Q: The target is a type II toxin-antitoxin system VapC family toxin from a Ktedonobacteraceae bacterium.

Target sequence: MNNIVVVDTSVVVKWIVTVSDSDIARALLAEWTNKNVRMLAPTLLVYEAVNSLYKYIRAGQMPLEDAELGLRKVIFPLVTLDNSKEPSFSLRTIALASQFHLPATYDAHYLALAEREGCELWTADT

Starting antibody Fv, numbered sequentially along each chain: VH: EVQLVQSGAEVKKPGSSVKVSCKASGYTIGDYELHWVRQAPGQSLEWIGYIYDGLGSIDYNQKFKNRATLTVDNPTNTAYMELSSLRSEDTAFYYCVNDIGIEDYWGQGTLVTVSS VL: DIQLTQSPSTLSASVGDRVTITCRASESRSENVFDLLTWFQQKPGKAPKLLMYADSIRGSGVPSRFSGSGSGTEFTLTISSLQPDDFATYYCQQDHSYRWSFGQGTKVEVK

A: All structures and binding outcomes here are computational estimates, and none has been measured.

Q: What do light R29S and D95E do to the starting design?

A: The pair outperforms it in silico and becomes the reference. In CDR-L1, serine gives up a salt bridge with target D66. In CDR-L3, the longer glutamate still rests against target L69 but pairs with K73 instead of R72. Either edit could be responsible.

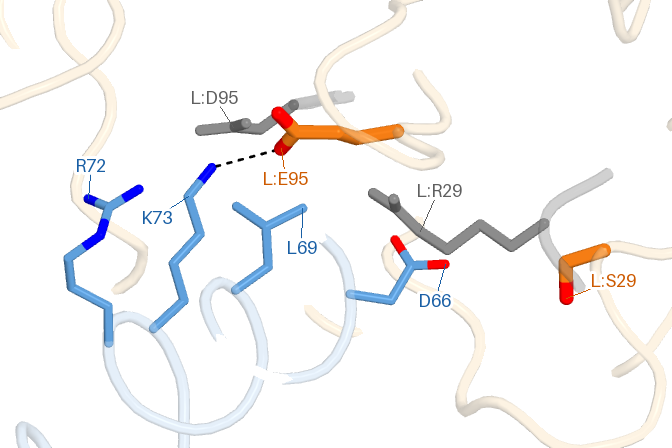
Light D95E and R29S near target D66, L69, R72 and K73, with old side chains gray, new ones orange and target residues blue. Each close-up shows one of several predicted models, with close polar atoms joined by dashes; the discussion ignores those that don't recur across predictions.

Q: What about light N32K, Y53G and S56A?

A: This variant underperforms badly in silico. Light N32 had hydrogen bonded to the backbone of target T18 and Q61, and framework Y53 to that of K73, while S56 only grazed the target. With no reliable placement predicted, the new contacts are unknown.

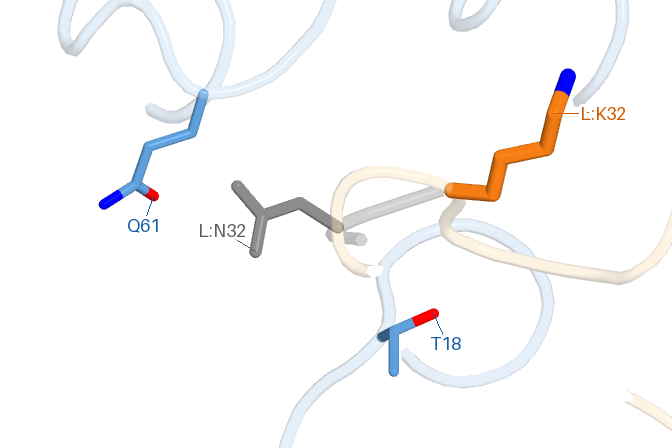
Light N32K, overlaid on the earlier design's pose, beside target T18 and Q61.

Q: And heavy L55F with light L36E?

A: They underperform by a wide margin in silico. Heavy position 55 is peripheral with either residue. Light L36 loses its packing against target L69, and glutamate only brushes V74, so a charge may suit this hydrophobic patch poorly.

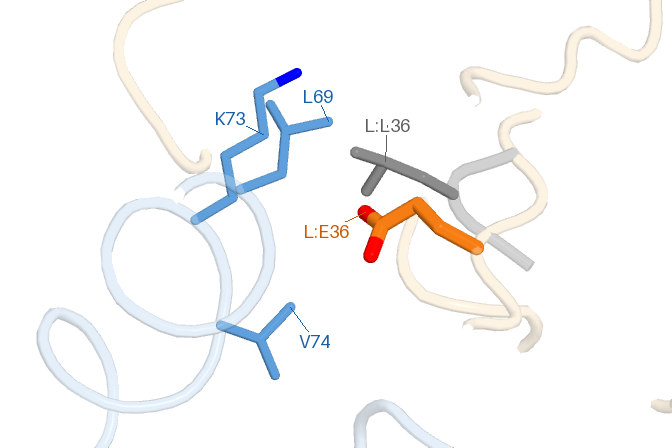
Light L36E near target L69, K73 and V74.

Q: How do heavy Y52D and light N32G fare?

A: In silico, they underperform the reference. The CDR-H2 aspartate gains a salt bridge with target R72, but heavy Y32 stops packing on that arginine. Light G32 lacks the asparagine's hydrogen bonds with target T18 and Q61. These losses may outweigh the new charge pair.

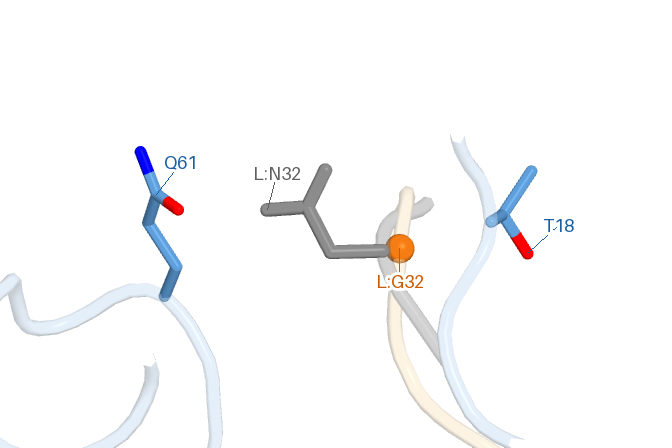
Light N32G beside target T18 and Q61.

Q: What happens with light S30R and S97G?

A: The combination underperforms in silico. Arginine reaches target D66 for a salt bridge, where light S30 had no stable contact. Meanwhile, light position 97 loses its backbone hydrogen bond to D66, perhaps because glycine loosens CDR-L3.

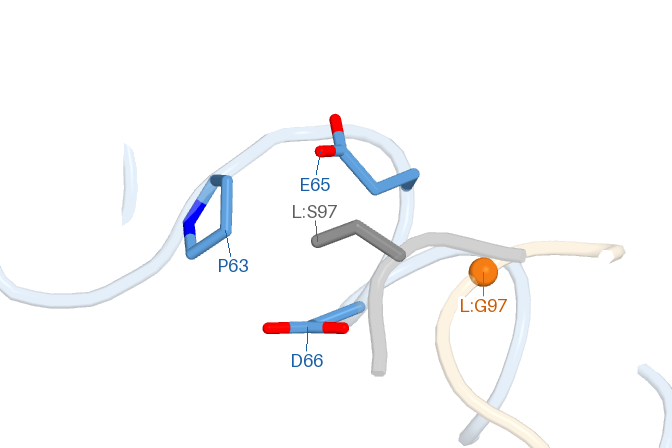
Light S97G near target P63, E65 and D66.

Q: Suppose light S30R comes with V33L instead?

A: That also underperforms in silico. The salt bridge with target D66 returns, and the larger leucine trades target M62 for I16 and L69. Light Y53 loses its hydrogen bond to target K73, and heavy Y32 leaves R72, suggesting that the interface shifts.

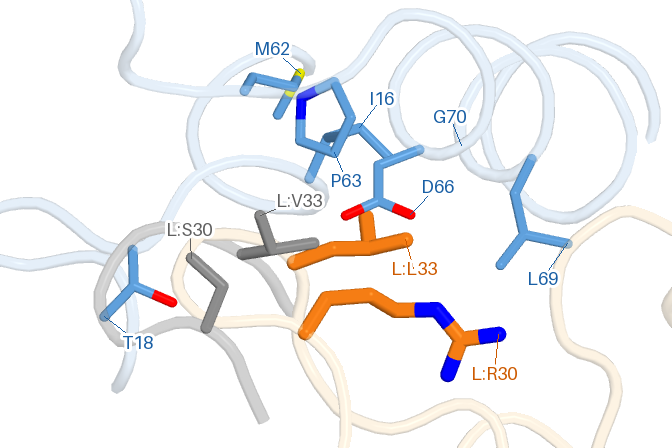
Light V33L and S30R among target I16, T18, M62, P63, D66, L69 and G70.

Q: What comes of light S30M and R58F?

A: The design underperforms heavily in silico. Methionine adds packing against target D66 and L69, but phenylalanine loses the packing and hydrogen bond that light R58 made with target N34. Neighboring light I57 also leaves target T33, so CDR-L2 may be less well anchored.

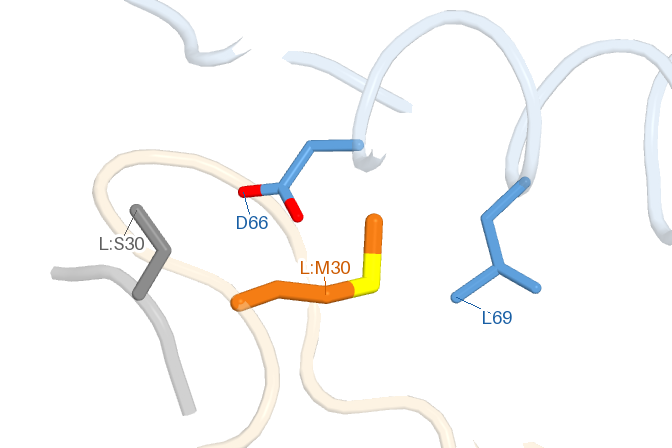
Light S30M near target D66 and L69, with the old binder overlaid on the new pose.

Q: How about heavy L55Y with light S30V and Y98R?

A: Together they underperform sharply in silico. Heavy Y55 gains a hydrogen bond to target E68, while light V30 stays unengaged. Light Y98 had lain against target E65 and L69 and hydrogen bonded to E68. Arginine forms a salt bridge with E68 but loses that packing and sits near target R72, where repulsion may cost it.

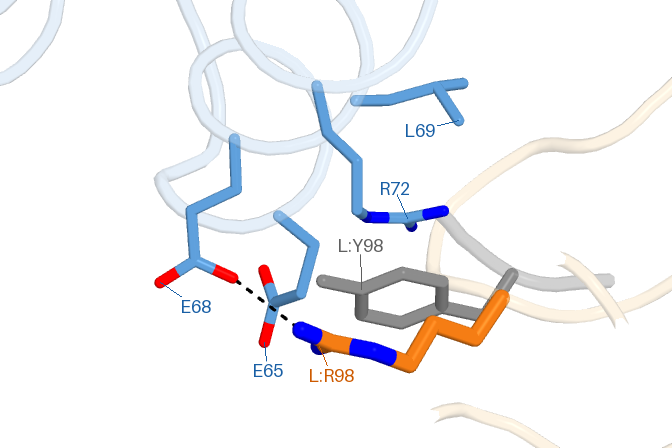
Light Y98R amid target E65, E68, L69 and R72.

Q: What do heavy G101A, light D55E and light S56A do?

A: They outperform the reference in silico and are carried forward. Light A56 gains a backbone hydrogen bond to target N34, and light I57 packs against A30. Heavy A101 only skims the target, and light E55 makes no lasting contact. CDR-L2 may sit better, although no edit is isolated.

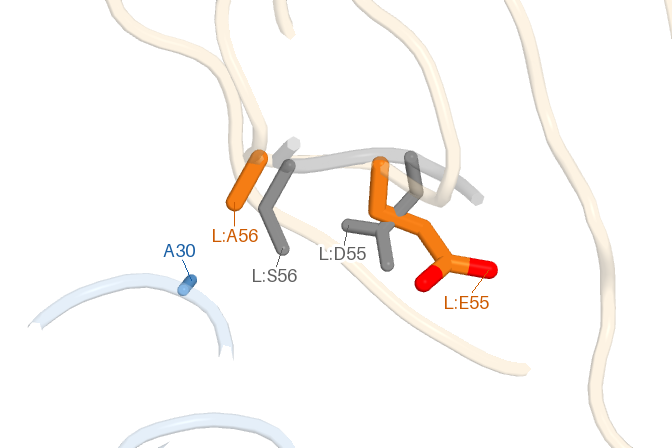
Light S56A and D55E near target A30.

Q: What follows from heavy Y32R and light L36W?

A: This pair underperforms in silico. Heavy position 32 loses its packing against target R72. Where leucine only grazed target K73, tryptophan covers L69, G70, K73 and V74. However, light F34 loses L69 and G70, so the large ring may be competing with its neighbor.

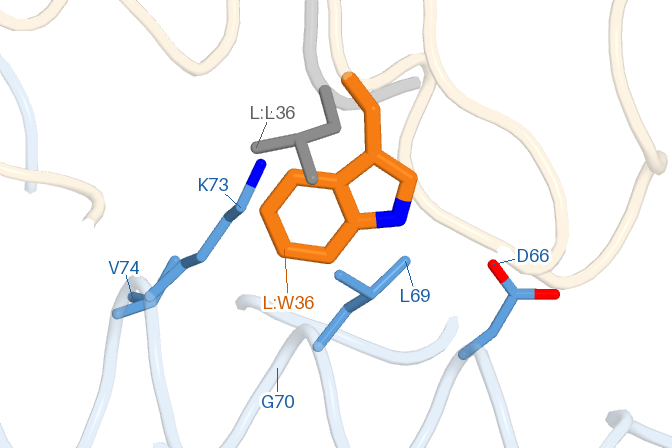
Light L36W against target D66, L69, G70, K73 and V74.

Q: And light N32G paired with D35T?

A: In silico, this outperforms the reference and replaces it. Glycine keeps the backbone hydrogen bond with target T18, and light V33 now bonds there too. Light T35 gains a backbone hydrogen bond to target R26, where aspartate had no steady contact. Since N32G was also in a variant that underperformed, any benefit probably depends on context.

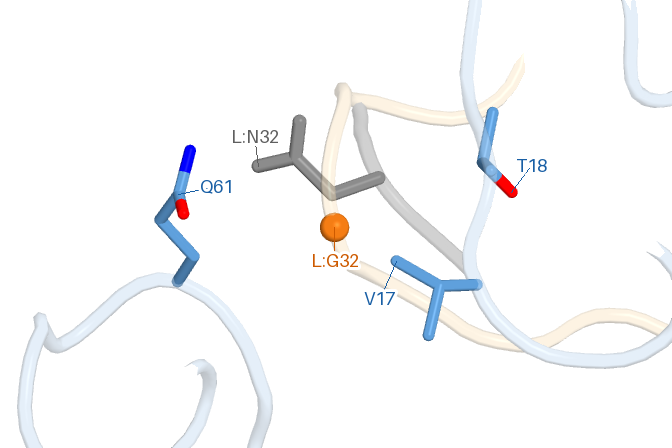
Light N32G beside target V17, T18 and Q61.

Q: What is the effect of light A56G and R58P?

A: They underperform in silico. Glycine retains the backbone hydrogen bond to target N34, but proline gives up both the arginine's bond and its packing there. Proline has no backbone NH to donate, which may contribute.

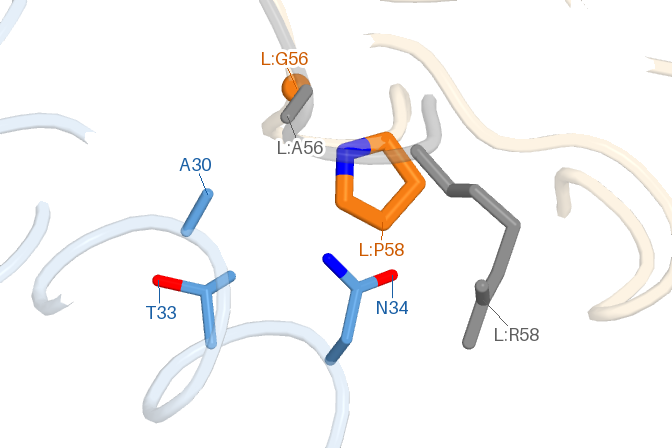
Light A56G and R58P near target A30, T33 and N34.

Q: How does light F34V with R58S compare?

A: It underperforms the reference in silico. Valine keeps target I16 and D66 but no longer reaches L69, G70 or V74. Serine preserves the backbone bond to target N34 without the packing. Both smaller side chains cover less surface, a plausible cause.

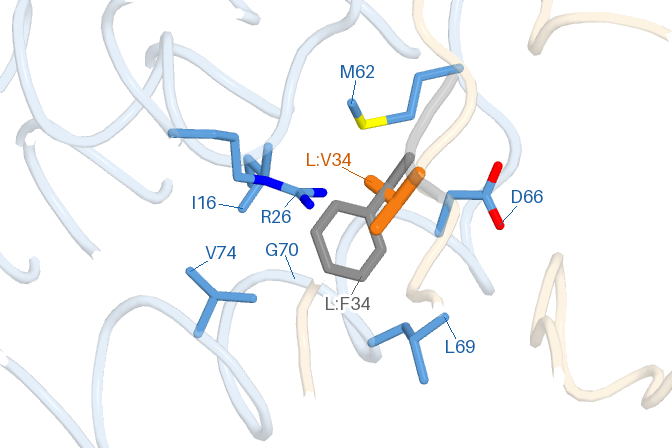
Light F34V among target I16, R26, M62, D66, L69, G70 and V74.

Q: And heavy Y32L with light R58E?

A: These underperform by a large margin in silico. Leucine loses the tyrosine's packing against target R72, and heavy Y52 lets go of target E68. Glutamate keeps the arginine's contacts with target N34, so those contacts cannot explain the drop.

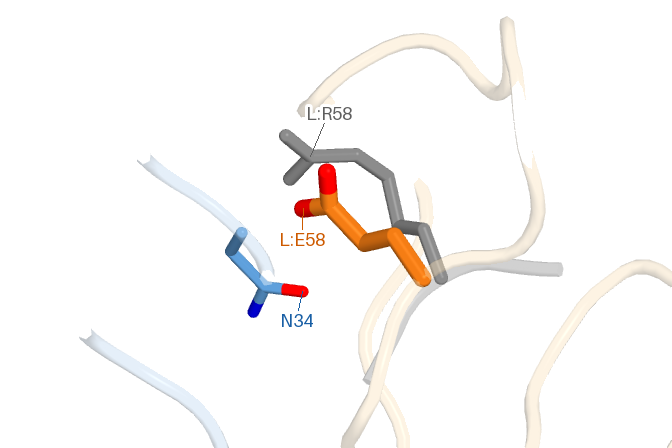
Light R58E beside target N34.

Q: Which design comes out best overall?

A: The reference from the step with light N32G and D35T, which far outperforms the start in silico. It also carries heavy G101A and light R29S, D55E, S56A and D95E.

Its sequence is: VH: EVQLVQSGAEVKKPGSSVKVSCKASGYTIGDYELHWVRQAPGQSLEWIGYIYDGLGSIDYNQKFKNRATLTVDNPTNTAYMELSSLRSEDTAFYYCVNDIAIEDYWGQGTLVTVSS VL: DIQLTQSPSTLSASVGDRVTITCRASESSSEGVFTLLTWFQQKPGKAPKLLMYAEAIRGSGVPSRFSGSGSGTEFTLTISSLQPDDFATYYCQQEHSYRWSFGQGTKVEVK

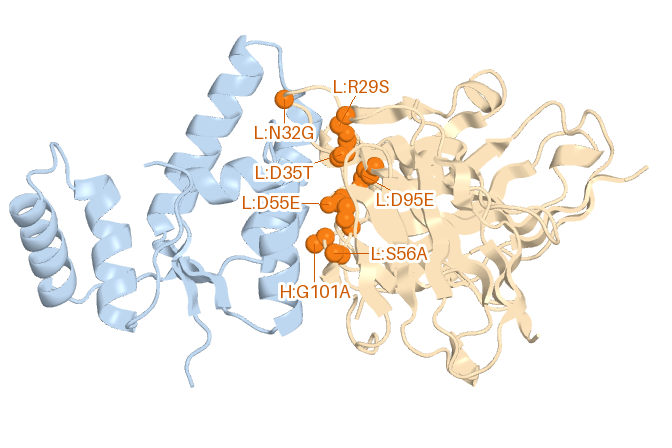
The whole final complex, with the target pale blue, the binder pale orange and side chains that differ from the start as orange spheres.

Q: What does this target want from a binder?

A: The predictions favor an aromatic at light 34, spanning target I16, L69, G70 and V74, and hydrophobic packing from light I57 on target L29, A30 and T33 and from heavy I102 on P77 and L78. Acidic heavy E33 meets target R72, while heavy D99 and light E95 meet K73, and light E55 ends up paired with R26. Tyrosines suit this charged surface by combining packing with hydrogen bonding: heavy Y32 lies on target R72, heavy Y52 and light Y98 engage E68, and light Y53 engages K73. Backbone hydrogen bonds tie CDR-L1 to target T18, R26 and D66, and light A56 and R58 to target N34.

Because edits always came in groups, the cautions are tentative. The predictions disfavor replacing those tyrosines or light R58, shrinking light F34, enlarging light S30, and placing an acid or a bulky ring at light 36. An added salt bridge seems to be no bargain when existing packing or backbone bonds are lost with it.